Biochemist: How does an antibody grip a helical surface where a few greasy side chains lie among so many charged and polar ones? That is the problem posed by this DUF2524 family protein from Bacillaceae.

The target: MATRDSMEHLVSEANVKLESAKKELDEAKKIGYKAGDDYTQAQLSLEDMEKEIDKMMHSANHQQKEELHRLHLQVSQCLNDMILDHEDLNQYE

The starting Fv, numbered sequentially along each chain: VH: QVQLQQSGPELVRPGASVKMSCKASGYTFTDDFMHWVKQRPGQALEWIGMIDVQGDTTTLNQKFRGKATLNVDKSSNTAYMQLSSLTSEDSAVYYCARIFFPAAYWGQGTTLTVSS VL: DIQMTQSPASLSASVGETVTITCRASENVYSFLTWYQQKQGKSPQLLVYNADSLAEGVPSRFSGSGSGTQFSLKINSLQPEDFGGYFCQHLRTAPYTFGGGTKLEVK

In silico complex, binder last:
Amino acid sequence: MATRDSMEHLVSEANVKLESAKKELDEAKKIGYKAGDDYTQAQLSLEDMEKEIDKMMHSANHQQKEELHRLHLQVSQCLNDMILDHEDLNQYE
Amino acid sequence: QVQLQQSGPELVRPGASVKMSCKASGYTFTDDFMHWVKQRPGQALEWIGMIDVQGDTTTLNQKFRGKATLNVDKSSNTAYMQLSSLTSEDSAVYYCARIFFPAAYWGQGTTLTVSS
Amino acid sequence: DIQMTQSPASLSASVGETVTITCRASENVYSFLTWYQQKQGKSPQLLVYNADSLAEGVPSRFSGSGSGTQFSLKINSLQPEDFGGYFCQHLRTAPYTFGGGTKLEVK
């Protein structure tokens, strides 16, 4: 069973990583800058979050699985934008 | 109790655009994503994209970039999809779906026929 | 894109038999895998989510298994209402692609 504390920590950590990744994505769009270490680290952090969400799913009850699924889709949406935008930006180098 | 009611069938000419709707009821519309899916006769389902209703942000299958546009109207609990530059390959049934577990809810489908 | 390869494409069976349908993902999708049933002319209905969890109202004769890249849907003791189409879909990363489908027909 996923505990309330472990769920709260995972959700909080994911939101922090999502906010950081969105800032890196926005910055890369504004300046046409080559994706650097900070952008790559933000992307890797979200990919690690996918693994943590999957692990938590194993111990989650039905209501917790619903919350984790929505969180997963938010992480997935951000990663999709970062991968596609990264490829677009690298095209101009 | 959850219902996704889609707009009726459409018959359109090539090159036109069409906008179809998906009205949600029986849950809080802004809590989740709305997915859109295409199914041509005798073919597998194709995922078109999803929209985060609360944030009004779209994730689109790159295959449908430039073809499909997703929107929501939070005041009417309605999701929309517009398809542009229609060709015969766009003739299909289009579903909206709210996927959350342990249940998923699909609309009844909107049939689009693109005919010269 | 992650590709889902579903097999068999069609399957004939009798009421009371047990059948197994498989999906293979081209990349790891963890447990983010769903199964749907689709009757002709109808929208899909969720059977299994998160690889092995039954959706609400689904009979216990259905079961899902697998993780990573290999997944199975098993239907024990087929009933007349079980004949129709079956699809998997992964939900790891967009695009959330579907398997090609399995048509389950009465023998």

Structural biologist: It must bury the exposed carbon while leaving polar groups with partners or water. All the structures and binding effects we discuss are computed, not measured.

Biochemist: The first candidate combines VL A94P and Y96F. A94 rests against target N80, while Y96 touches L73 and hydrogen-bonds to S76.

Structural biologist: It is predicted to bind more tightly and becomes the parent. P94 meets both S76 and N80, and F96 keeps L73, although the hydroxyl's bond and VL R92's backbone bond to S76 disappear. Nonpolar packing may compensate, but neither edit can be credited alone.

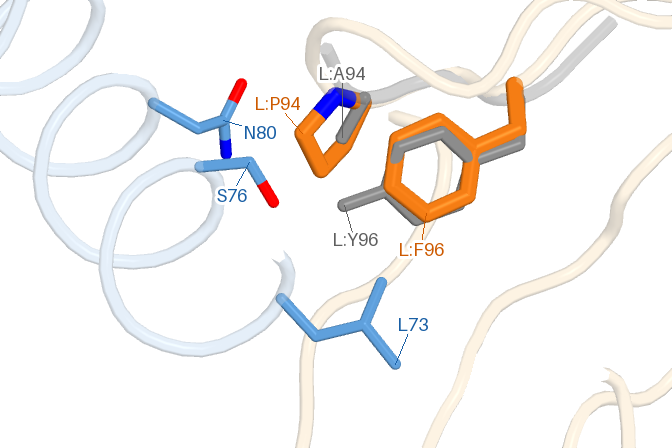
VL A94P and Y96F beside target L73, S76 and N80, with old side chains gray, new ones orange and target residues blue. These views use one predicted model apiece and draw its polar contacts as dashes; only those that persist from model to model count as bonds in the text.

Biochemist: What about VH D31N with VL P94G? D31's backbone bonds to target R70, and P94 lies against S76 and N80.

Structural biologist: Predicted binding is essentially unchanged, so the parent stays. N31 keeps the backbone bond, while G94 only grazes N80. VL R92 regains its bond to S76 and VH D32 loses a salt bridge to R70, so gains and losses may cancel.

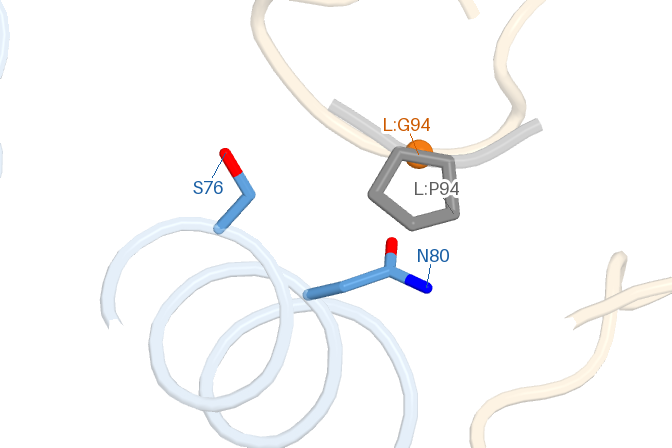
VL P94G with target S76 and N80.

Biochemist: And VL F96I, replacing the ring against target L73?

Structural biologist: That is a poorer predicted binder. I96 finds no stable contact, and the VH D32 bridge to R70 goes. The shorter, branched side chain probably cannot reach L73.

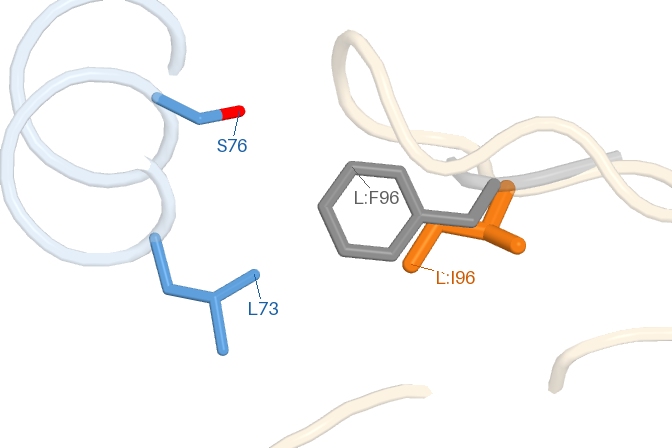
VL F96I with target L73 and S76.

Biochemist: Take VL S31P with F96P. S31 bonds to target D54 through backbone and side chain, and F96 covers L73.

Structural biologist: The pair is predicted to weaken binding greatly. P31 touches M57 instead, P96 has no lasting partner, and VL Y30 shifts from K51 and D54 to H58. Proline offers neither a hydrogen-bond donor nor an aromatic ring's reach, so both edits may hurt.

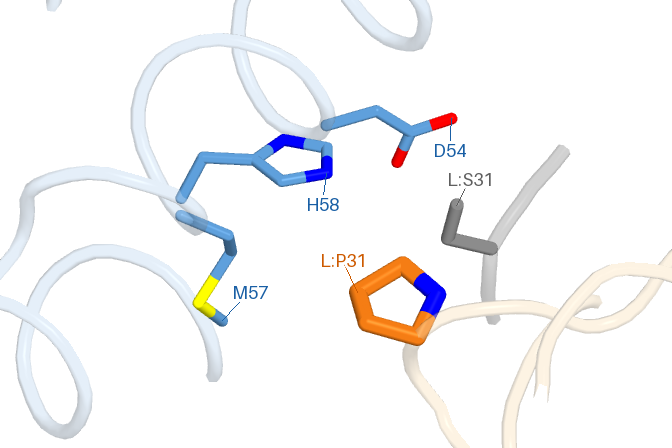
VL S31P with target D54, M57 and H58.

Biochemist: In the parent, VL R92 forms a salt bridge with target E47. What does R92T do?

Structural biologist: It is predicted to bind more weakly. T92 makes a backbone bond to H72 but no bridge. This acidic patch seems to favor a long, positive side chain.

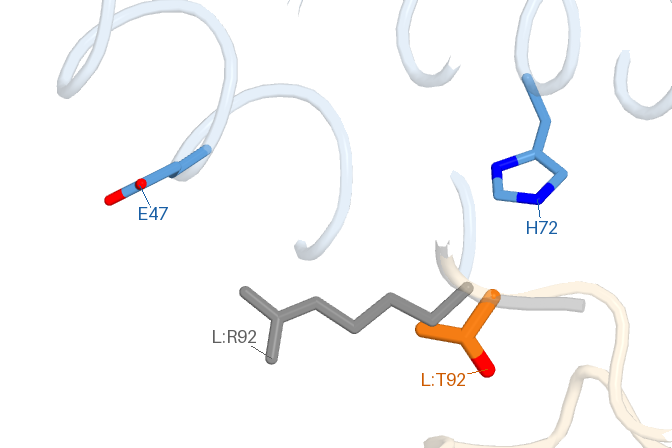
VL R92T with target E47 and H72.

Biochemist: Next, VH T59I and F100R. T59 hydrogen-bonds to target Q77, and F100 leans on E66.

Structural biologist: Together they are predicted to weaken binding. R100 gains a salt bridge to E66, but I59 touches Q77 without bonding, and VH D32 loses its bridge to R70. The new charge pair apparently fails to repay those losses.

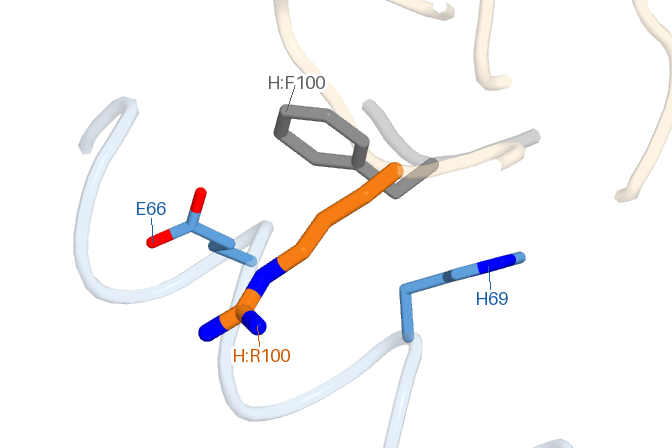
VH F100R with target E66 and H69.

Biochemist: Suppose VH T59L accompanies VL F32R? T59 has that Q77 bond, and F32 contacts target I53, D54 and H72.

Structural biologist: This candidate is a far poorer predicted binder. No reliable bound arrangement emerges, so contacts cannot explain it. Burying a charge where a ring sat could be costly, but the edits are not separated.

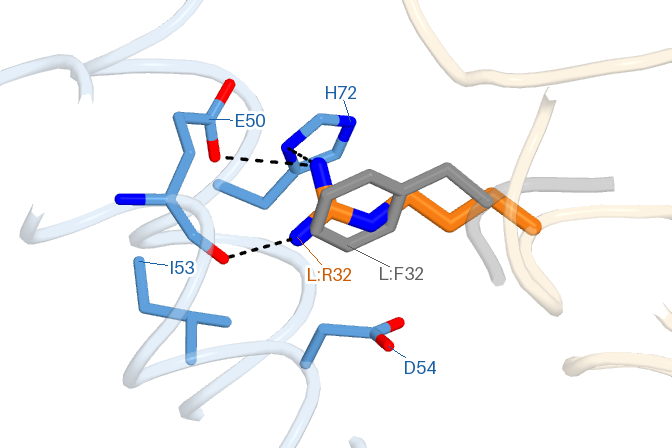
VL F32R with target E50, I53, D54 and H72.

Biochemist: Now VH T57Y with VL T93G. T57 only brushes target Q77, and T93 skims E50 and S76.

Structural biologist: These are predicted to strengthen binding, and both enter the parent. Y57 lies along Q77 and D81 and hydrogen-bonds to D81, while G93 just brushes S76. Tyrosine's reach and hydroxyl are the likelier explanation, though glycine may contribute.

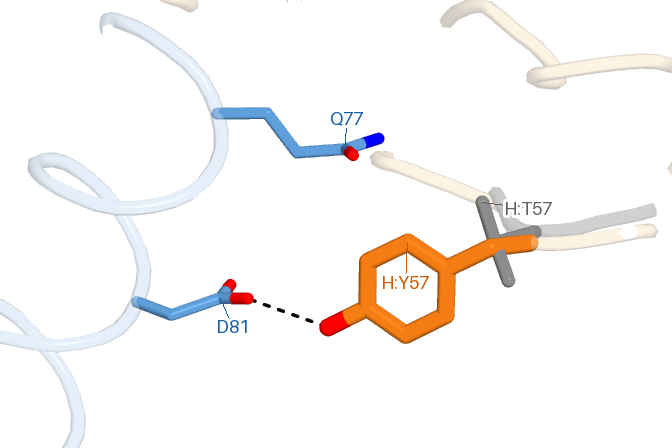
VH T57Y with target Q77 and D81.

Biochemist: How about VH T59S with VL S31P? T59 bonds to target Q77, and S31 now bonds to H58 and, through its backbone, D54.

Structural biologist: They give a candidate predicted to bind much more weakly. S59 scarcely reaches Q77 or N80, and P31 again settles against M57. VH Y57's bond to D81 and VH D32's bridge to R70 vanish too. Proline's missing backbone NH is a recurring suspect, though never tested alone.

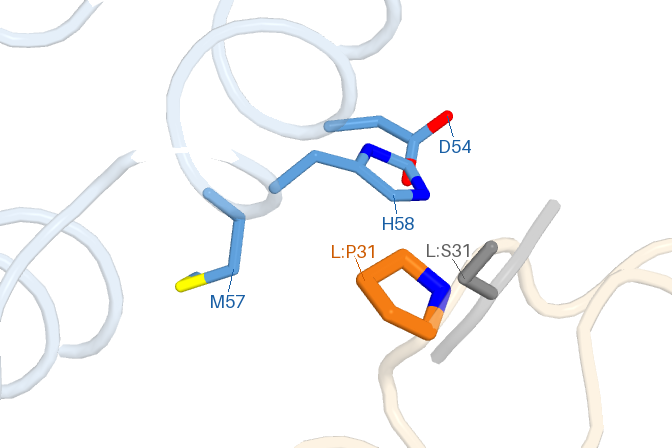
VL S31P with target D54, M57 and H58.

Biochemist: VL Y30 stretches across target E50, K51 and D54. What happens with Y30D?

Structural biologist: The edit is predicted to weaken binding. D30 retains only D54, placing acid beside acid. Lost coverage and repulsion probably both matter.

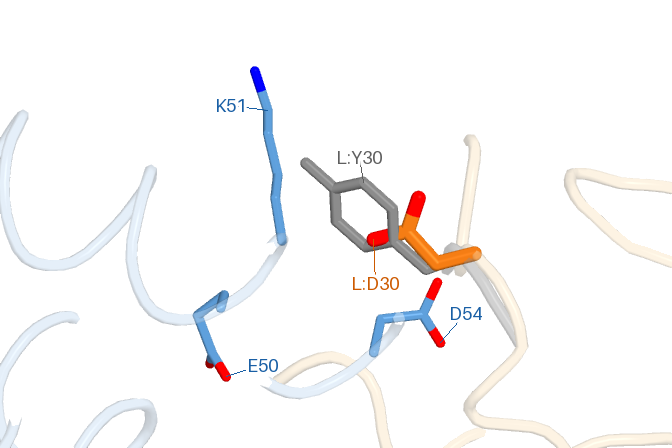
VL Y30D with target E50, K51 and D54.

Biochemist: Consider VH Y57E and P102L. Y57 touches target Q77 and bonds to D81, while P102 sits against H62.

Structural biologist: The result is a poorer predicted binder. L102 extends its contact to K65 and E66. E57 still touches Q77, but trades the D81 bond for a like-charge encounter, which plausibly outweighs the added packing.

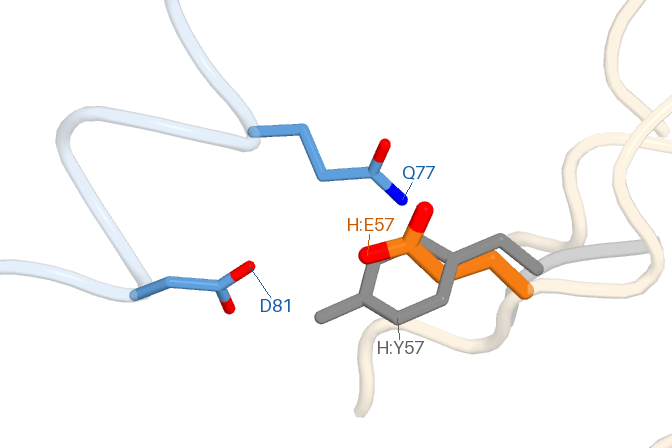
VH Y57E with target Q77 and D81.

Biochemist: And VH Y57V with VL N50S? Y57 has those Q77 and D81 contacts, and N50 rests on target M57.

Structural biologist: This one is predicted to bind more weakly. V57 hardly reaches Q77 and misses D81, while S50 only skims M57 and H58. Both replacements may simply be too short.

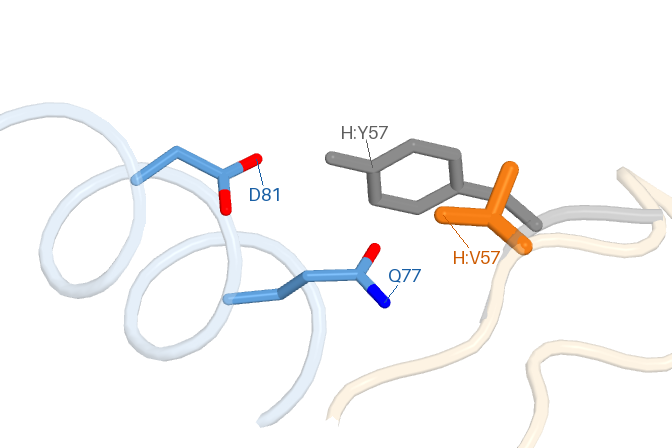
VH Y57V with target Q77 and D81.

Biochemist: Then VH I99H with VL N50I. I99's backbone bonds to target H69, and N50 touches M57.

Structural biologist: Predicted binding stays about level, and the parent is retained. I50 keeps M57, while H99 makes only glancing contact with H69. VL S31 gains a bond to D54 as VH D32 loses its R70 bridge, perhaps an even exchange.

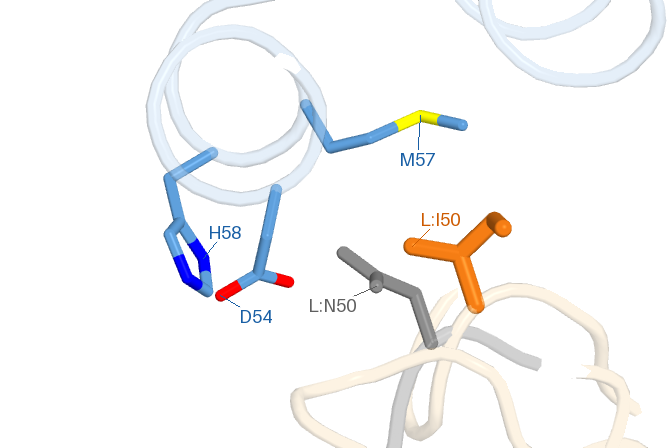
VL N50I with target D54, M57 and H58.

Biochemist: VH F100 currently lies against target H69 and R70. What of F100L alone?

Structural biologist: It is a better predicted binder and takes over as parent. L100 contacts E66 as well as H69 and R70. VH R98 gains a salt bridge to E66, and VH F101 gains M57 and a backbone bond to H69. Some contacts go, including VH I99's bond to H69, but the smaller side chain seems to let the loop seat better.

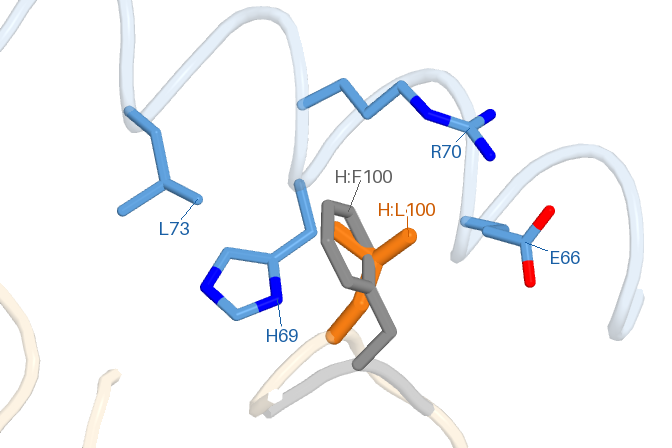
VH F100L with target E66, H69, R70 and L73.

Biochemist: What if VH L100Y replaces that leucine against target E66, H69 and R70?

Structural biologist: That is predicted to weaken binding. Y100 exchanges E66 for L73, and VH F101 loses M57 and its H69 bond. As with phenylalanine, a ring here appears to hinder its neighbor's fit.

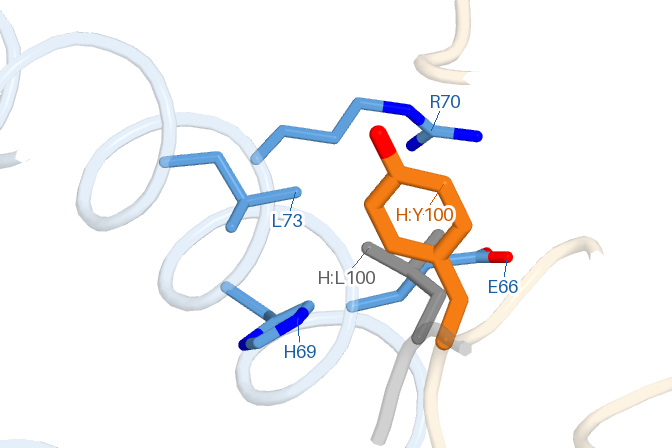
VH L100Y with target E66, H69, R70 and L73.

Biochemist: VH F33 spans target L73, Q74 and Q77. How does F33L fare?

Structural biologist: It is predicted to bind more weakly. L33 holds only L73, and the VH R98 bridge to E66 is lost. A broad ring is probably needed to cover the glutamines too.

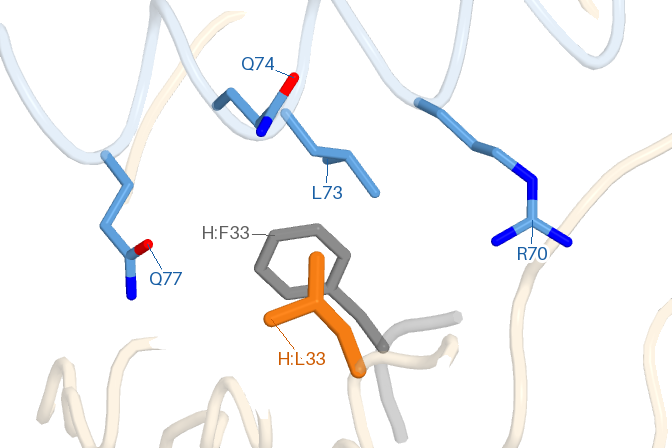
VH F33L with target R70, L73, Q74 and Q77.

Biochemist: And VL Y30N, where the tyrosine now touches target K51 and D54?

Structural biologist: It makes a poorer predicted binder. N30 keeps only D54, and VH F101 loses M57. Since neutral asparagine falls short as aspartate does, losing the ring likely matters regardless of charge.

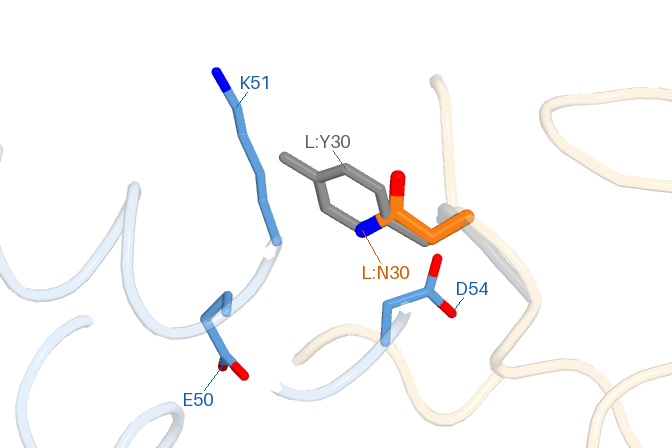
VL Y30N with target E50, K51 and D54.

Biochemist: Which design comes out best overall?

Structural biologist: The one carrying VH T57Y and F100L with VL T93G, A94P and Y96F. It is predicted to bind far more tightly than the start, with a confidently modelled interface.

Its sequence: VH: QVQLQQSGPELVRPGASVKMSCKASGYTFTDDFMHWVKQRPGQALEWIGMIDVQGDYTTLNQKFRGKATLNVDKSSNTAYMQLSSLTSEDSAVYYCARILFPAAYWGQGTTLTVSS VL: DIQMTQSPASLSASVGETVTITCRASENVYSFLTWYQQKQGKSPQLLVYNADSLAEGVPSRFSGSGSGTQFSLKINSLQPEDFGGYFCQHLRGPPFTFGGGTKLEVK

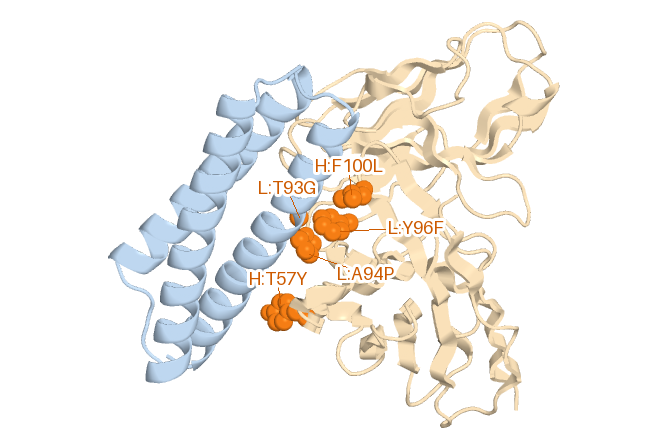
The whole final complex, with the target pale blue, the binder pale orange and side chains that differ from the start as orange spheres.

Biochemist: So what does this target want from a binder?

Structural biologist: The predictions favor aromatic rings at VH 33 and VL 96 around target L73, and at VL 30 over K51 and D54. They favor leucine over a ring at VH 100, against E66, H69 and R70, and arginine at VL 92 near E47 and E50. With less certainty, because the edits come in pairs, they favor tyrosine at VH 57 reaching D81, threonine at VH 59 bonding to Q77, serine at VL 31 beside D54, and phenylalanine at VL 32 against H72. They argue against acids facing D54 or D81, proline at VL 31, and shortening side chains that only just span the gap.